Scientist: What surface of alkylmercury lyase, from Mycobacteriaceae, does this nanobody cover? Both chains are numbered sequentially, without antibody numbering.

Target: MRVEILSSSDCPNAAAAHELLVDCLAVLGIDTAIVERVGPFPSPSVLIDGTDVMCPDQPPTGDFCRLDLPTRELIFAALRRAVAAES

Starting nanobody: QVKLEESGGGSVQAGGSLRLSCAASGHIPKGAYMGWFRQVPGKEREGVARINTVFGIPWYADSVRDRFTISQDNAKNTVYLQMNSLKLEDTAIYYCTLRYVDYTSGRRTIDVWGQGTQVTVSS

Here is the predicted structure of the unmutated complex.
Amino acid sequence: MRVEILSSSDCPNAAAAHELLVDCLAVLGIDTAIVERVGPFPSPSVLIDGTDVMCPDQPPTGDFCRLDLPTRELIFAALRRAVAAES
Amino acid sequence: QVKLEESGGGSVQAGGSLRLSCAASGHIPKGAYMGWFRQVPGKEREGVARINTVFGIPWYADSVRDRFTISQDNAKNTVYLQMNSLKLEDTAIYYCTLRYVDYTSGRRTIDVWGQGTQVTVSS
């Protein structure tokens, strides 16, 4: 699986999202590097296999700061689907 | 440290069944992959089956898919491998494994291995 975090340097929530993503991977025992990309993105965006966990039906477009972080539950659900796809 | 204790190996005729067990003890990580590799003498170890202990999602090698079933009992920190319709080619040493990730000083994958149990299939 491919795990990514997209961020912008002007947005304050990237570190919190990164910490949450690390915690989720550790609790699940998933051995995957986090690919960090900085640029003109909705920030922060957590992508699992190229899909935004908060907006799975839409590509991550725009350059703005998100008010909400992805929840642990959304990250777990996306990771569960990714593990199932590899089975 | 995590320790793995394997049981259930032995000899069986082709077409028969065996059930392997692997109990984890000690400082068990919150989430891991647990499963089995097997090794035929003179060949490299190959993955047989594994399960994500949090999601309960199994993976199987193509050679054993539909014949082997991995399951877990999280209350006992134990995984089971039900091996049905055994073939001569399933003869090997079966090693229980536990893999987890330690993030305390970067990303470090930790592999724990059991001592192995012999499975012998005869015609």

Colleague: It covers two largely hydrophobic helical stretches of the target, around Leu28 and Val83, and the loop carrying Asp31. All structures and binding effects here are computed rather than measured.

Scientist: Does changing the binder's asparagine 52 to histidine, valine 54 to phenylalanine and arginine 99 to lysine compromise binding?

Colleague: No, predicted binding is far stronger, making this mutant the current lead. In CDR2, His52 keeps the hydrogen bond to the backbone of target Leu28 and adds packing against that residue. Phe54 retains contact with Leu28 and also reaches target Phe76. In CDR3, Lys99 grazes target Gly29 and Asp31, where arginine had no steady contact. No single mutation can take the credit.

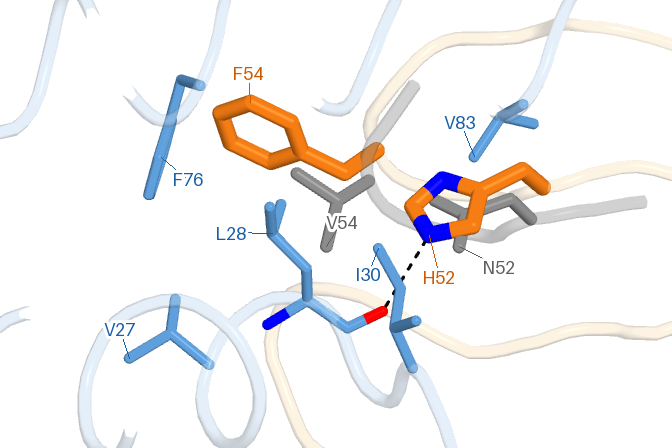
Asparagine 52 to histidine and valine 54 to phenylalanine near target Leu28 and Phe76, with old side chains gray, new ones orange and target residues blue. Each close-up shows one of several predicted models, with close polar atoms joined by dashes; a bond that most other predictions lack is treated as absent in the text.

Scientist: How does lysine 99 to leucine alter the interaction?

Colleague: It greatly weakens it in the model. Leucine loses lysine's light contacts, the pose shifts, and binder Gly31 and His52 lose their hydrogen bonds to the target backbone. A positive charge near target Asp31 may help position the nanobody.

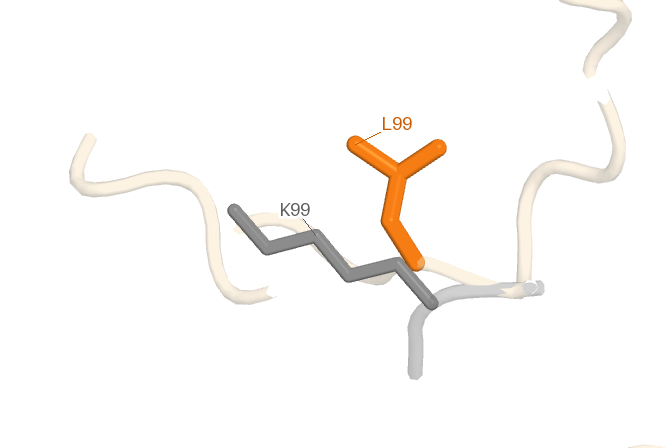
Lysine 99 to leucine, with the old binder laid onto the new pose.

Scientist: Does combining glycine 31 to serine, tyrosine 33 to arginine and arginine 107 to glycine outperform the current lead?

Colleague: No, it is predicted to do far worse, with no reliable pose. In the current lead, CDR1's Gly31 hydrogen-bonds backbone to backbone with target Val27 and Gly29, Tyr33 skims the surface, and CDR3's Arg107 forms a salt bridge with target Asp31. The damage cannot be assigned to one change.

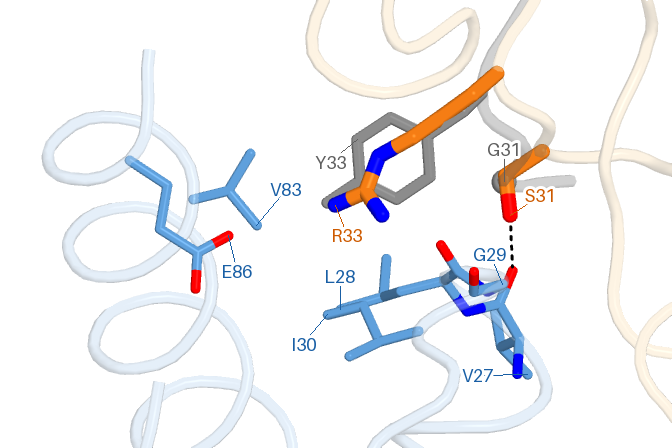
Glycine 31 to serine and tyrosine 33 to arginine near target Val27, Gly29 and Val83.

Scientist: With tyrosine 100 to phenylalanine, is binding tightened or loosened?

Colleague: Neither, by the prediction, so tyrosine stays. This CDR3 ring goes from brushing target Gly29 to resting against it, and the hydroxyl seems dispensable.

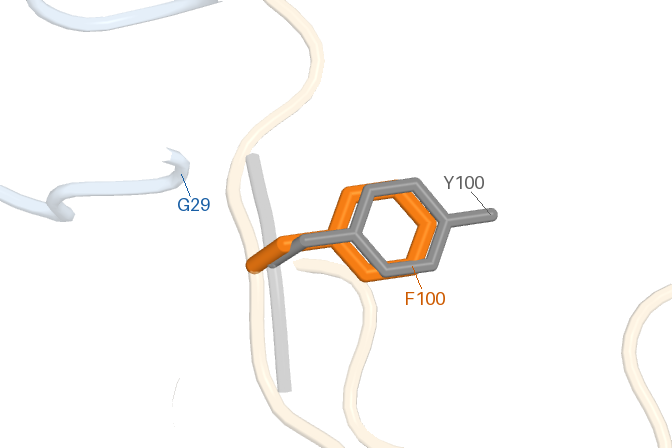
Tyrosine 100 to phenylalanine beside target Gly29.

Scientist: Tell me if isoleucine 57 to glutamate compromises binding.

Colleague: Yes, predicted binding is weaker. Both side chains lie against target Arg80, Val83 and Ala84, and glutamate adds a salt bridge to Arg80. That probably fails to repay the cost of stripping water from a charge beside nonpolar residues.

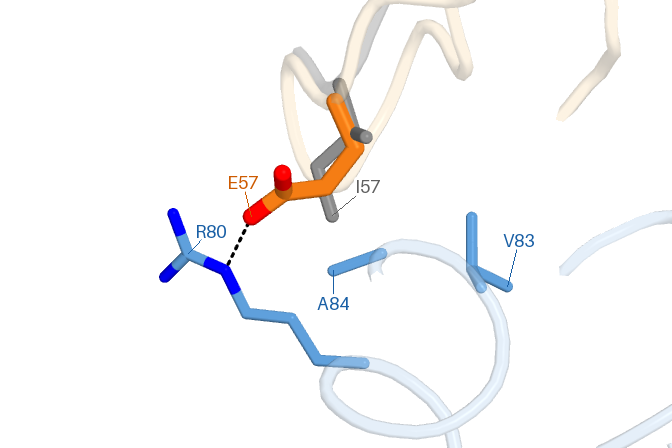
Isoleucine 57 to glutamate near target Arg80, Val83 and Ala84.

Scientist: What does arginine 107 to asparagine do to the interaction?

Colleague: It enhances it in the model, and this becomes the current lead. Arginine's salt bridge to target Asp31 and hydrogen bond to target Thr32 disappear, and asparagine only grazes target Val22 and Ala26. But binder Lys99 now pairs with Asp31, and binder Val101 gains contact with Ala26. The benefit may come from this rearrangement.

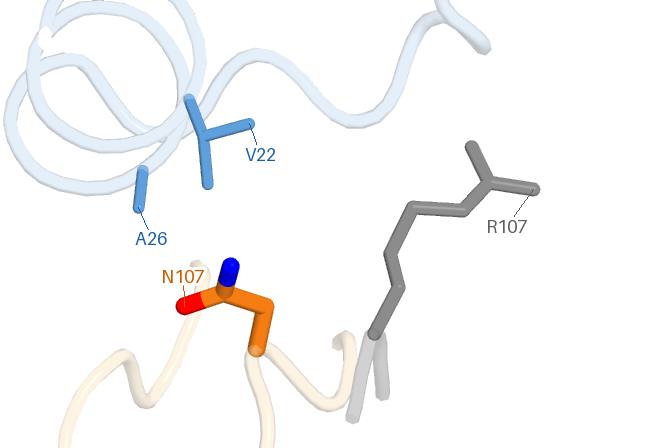
Arginine 107 to asparagine near target Val22 and Ala26, with the old binder laid onto the new pose.

Scientist: Is a mutant with phenylalanine 55 to tryptophan, lysine 99 to histidine and valine 101 to phenylalanine better than the current lead?

Colleague: No, it is predicted to be far worse, and its placement is uncertain. Phe55 normally nestles among target Leu28, Leu79, Arg80 and Val83, while Val101 covers target Ala26, Gly29 and Asp31. Larger rings might crowd either spot, and mostly neutral histidine is a poor substitute in Lys99's salt bridge.

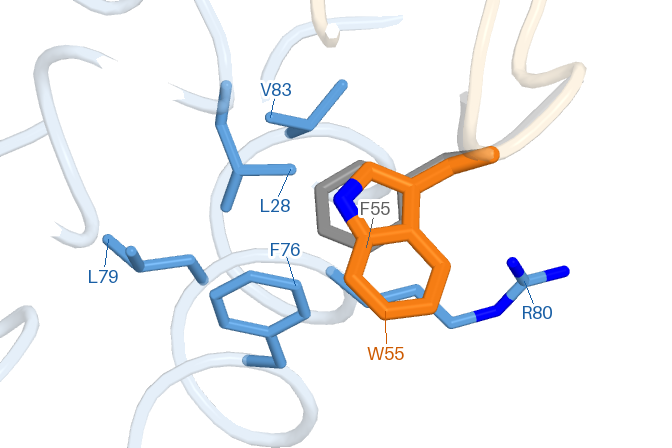
Phenylalanine 55 to tryptophan, laid onto the earlier pose near target Leu28, Leu79 and Val83.

Scientist: Does tyrosine 103 to isoleucine tighten or loosen binding?

Colleague: It tightens it, by the look of the model, and becomes the current lead. At this CDR3 position, tyrosine hardly reaches target Ala26, whereas isoleucine sits against it. A compact, branched side chain seems to fit that helix surface better.

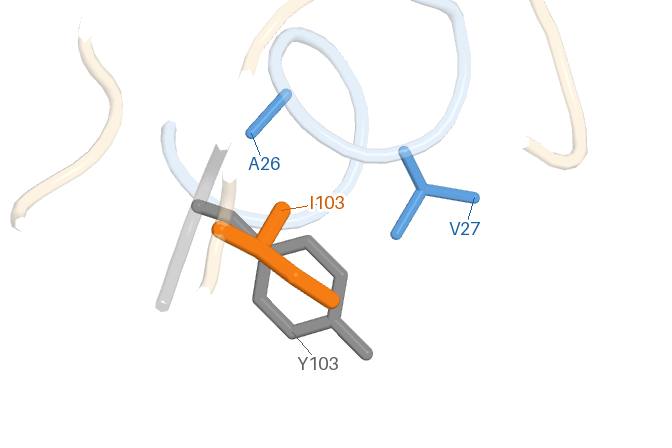
Tyrosine 103 to isoleucine beside target Ala26 and Val27.

Scientist: Is binding compromised by phenylalanine 55 to alanine?

Colleague: Yes, severely, according to the prediction, and no dependable pose emerges. A methyl group presumably cannot replace the ring bridging target Leu28 and the helix bearing Leu79 and Val83.

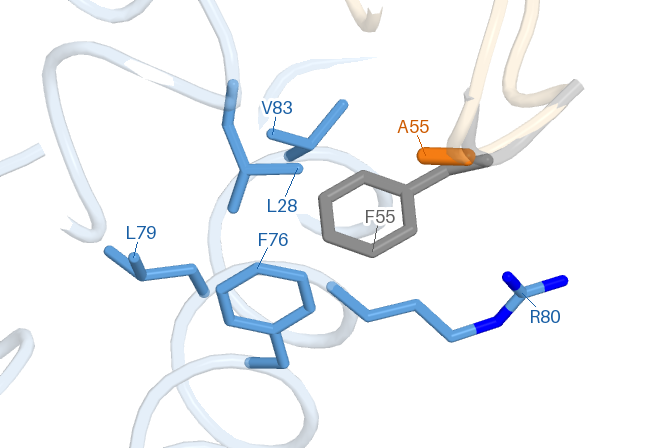
Phenylalanine 55 to alanine, laid onto the earlier pose near target Leu28, Leu79 and Val83.

Scientist: State how glycine 31 to alanine alters the interaction.

Colleague: The predicted strength is about the same, so glycine stays. Contact with target Leu28 replaces the backbone hydrogen bond to target Val27, while binder His52 loses its packing on Leu28. The gains and losses may cancel.

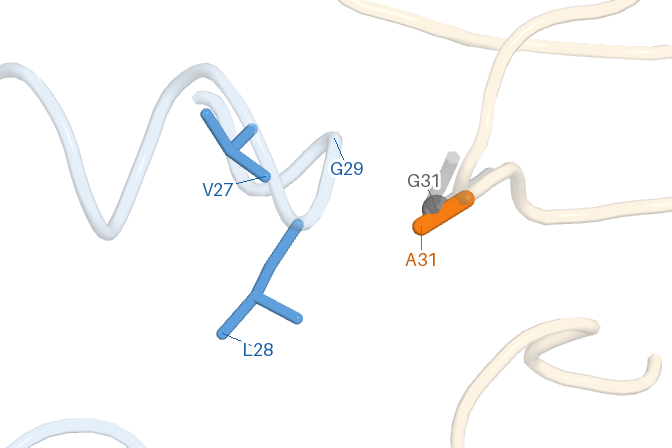
Glycine 31 to alanine beside target Val27, Leu28 and Gly29.

Scientist: Would you say phenylalanine 55 to leucine outperforms the current lead?

Colleague: No, it falls far short in the prediction, without a trustworthy pose. Leucine is hydrophobic too, so the patch around target Leu28 and Val83 seems to need the ring's size or flat shape as well.

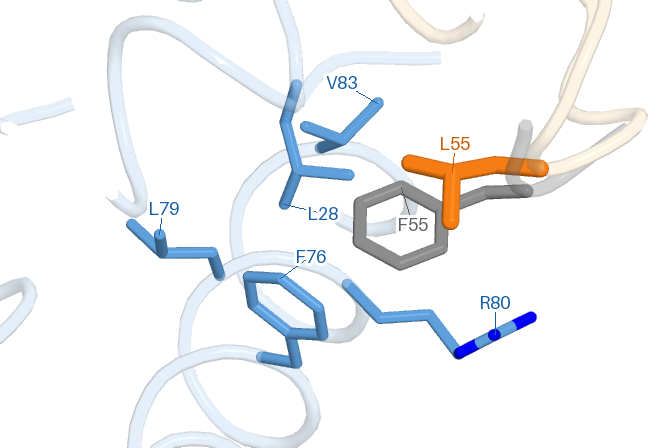
Leucine replacing phenylalanine 55 near target Leu28, Leu79 and Val83.

Scientist: With histidine 52 to glutamate, is binding tighter or looser?

Colleague: Far looser, in the model. The hydrogen bond and packing with target Leu28 vanish, and the nanobody adopts a different pose, with Glu52 just brushing target Phe64. Asparagine and histidine can donate a hydrogen bond to a backbone carbonyl, while charged glutamate cannot, which may explain it.

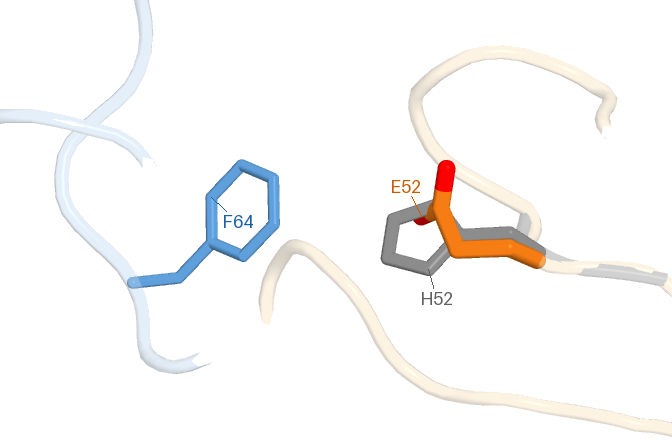
Histidine 52 to glutamate near target Phe64, with the old binder laid onto the new pose.

Scientist: Do histidine 52 to leucine, phenylalanine 55 to tyrosine and lysine 99 to asparagine together compromise binding?

Colleague: Yes, predicted binding drops sharply, with no credible pose. Leucine cannot make histidine's hydrogen bond to target Leu28, tyrosine brings a hydroxyl to a hydrophobic patch, and asparagine lacks a charge for target Asp31. Any of these could contribute.

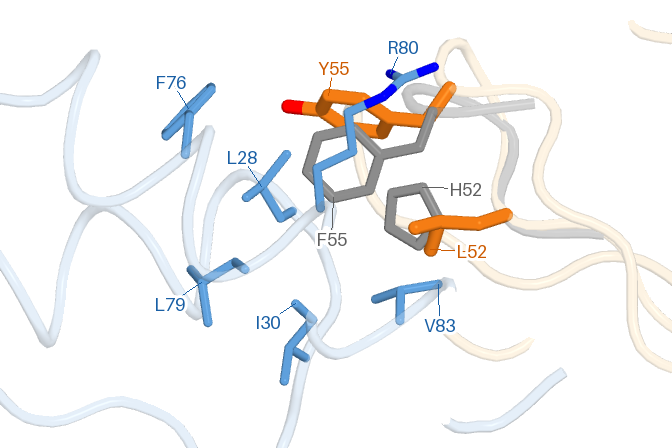
Histidine 52 to leucine and phenylalanine 55 to tyrosine, laid onto the earlier pose near target Leu28 and Val83.

Scientist: How does aspartate 111 to arginine affect the interaction?

Colleague: The computed interaction is essentially unaltered, so aspartate stays. Neither side chain touches the target consistently from this CDR3 position, which probably explains why reversing the charge matters so little.

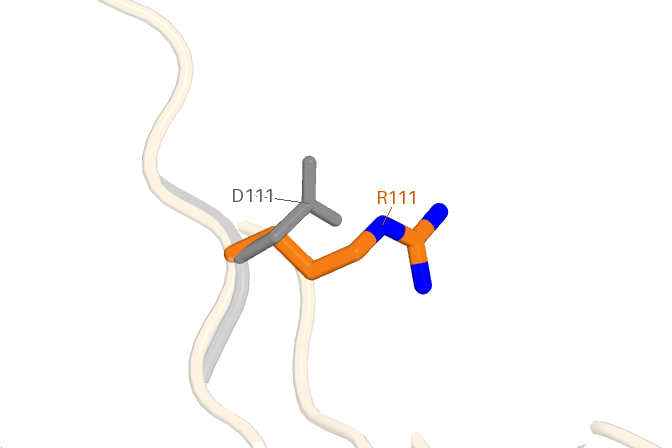
Aspartate 111 to arginine, with no target residue close enough to draw.

Scientist: Does glycine 31 to histidine beat the current lead?

Colleague: No, it is predicted to do far worse, and no convincing pose is found. Glycine's backbone lies close enough to hydrogen-bond with target Val27. There is apparently room for alanine's methyl group, but not for a ring.

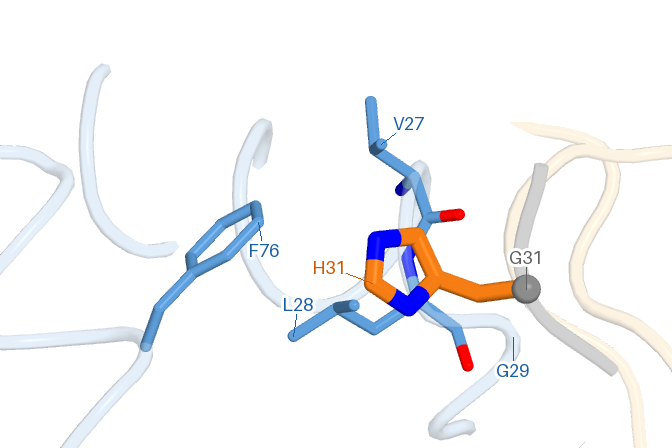
Glycine 31 to histidine, laid onto the earlier pose near target Val27, Leu28 and Gly29.

Scientist: Take alanine 32 to valine, tyrosine 33 to glutamine and valine 101 to arginine. Is binding tightened or loosened?

Colleague: Greatly loosened, by the prediction, with the pose unresolved. Binder Ala32 and Tyr33 touch the target only lightly, while Val101 rests on target Ala26 and Gly29. Arginine may suit that spot poorly, or the CDR1 changes may disturb the loop.

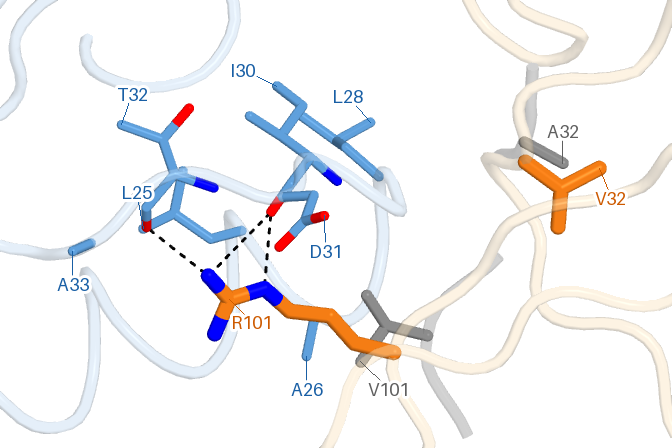
Alanine 32 to valine and valine 101 to arginine near target Ala26, Leu28 and Asp31.

Scientist: Tell me if glycine 31 to aspartate, phenylalanine 55 to glycine and lysine 99 to isoleucine compromise binding.

Colleague: Yes, heavily, in the model, which gives no reliable pose. The mutant puts a charge near target Val27, removes the ring between the helices and loses the salt-bridge partner for target Asp31. Their separate effects are unknown.

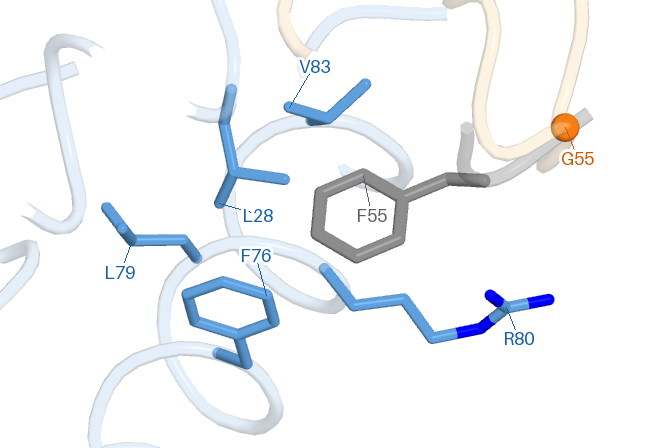
Phenylalanine 55 to glycine, laid onto the earlier pose near target Leu28, Leu79 and Val83.

Scientist: Which design is best overall?

Colleague: The current lead, carrying His52, Phe54, Lys99, Ile103 and Asn107. It is predicted to bind far better than the starting nanobody, with a confidently modelled interface.

Final nanobody: QVKLEESGGGSVQAGGSLRLSCAASGHIPKGAYMGWFRQVPGKEREGVARIHTFFGIPWYADSVRDRFTISQDNAKNTVYLQMNSLKLEDTAIYYCTLKYVDITSGNRTIDVWGQGTQVTVSS

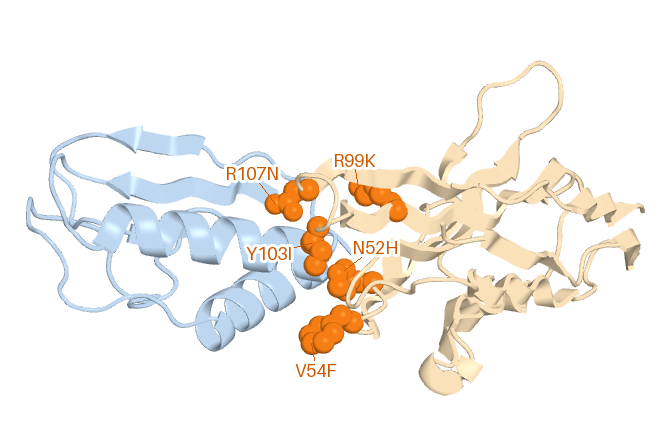
The final complex, with the target pale blue, the binder pale orange and the changed side chains as orange spheres.

Scientist: What does this target want from a binder?

Colleague: The predictions favor hydrophobic CDR2 side chains across the target's two helices: phenylalanine at 55 above all, isoleucine at 57, and Phe54, though its contribution is not isolated. They favor a hydrogen-bond donor at 52 for the backbone of target Leu28, and glycine or alanine at 31. In CDR3, they favor lysine at 99 facing target Asp31, compact Val101 and Ile103 against target Ala26, and asparagine over arginine at 107. They argue against shrinking Phe55, bulk at 31, leucine at 99, and glutamate at 52 or 57, even when it brings a new salt bridge.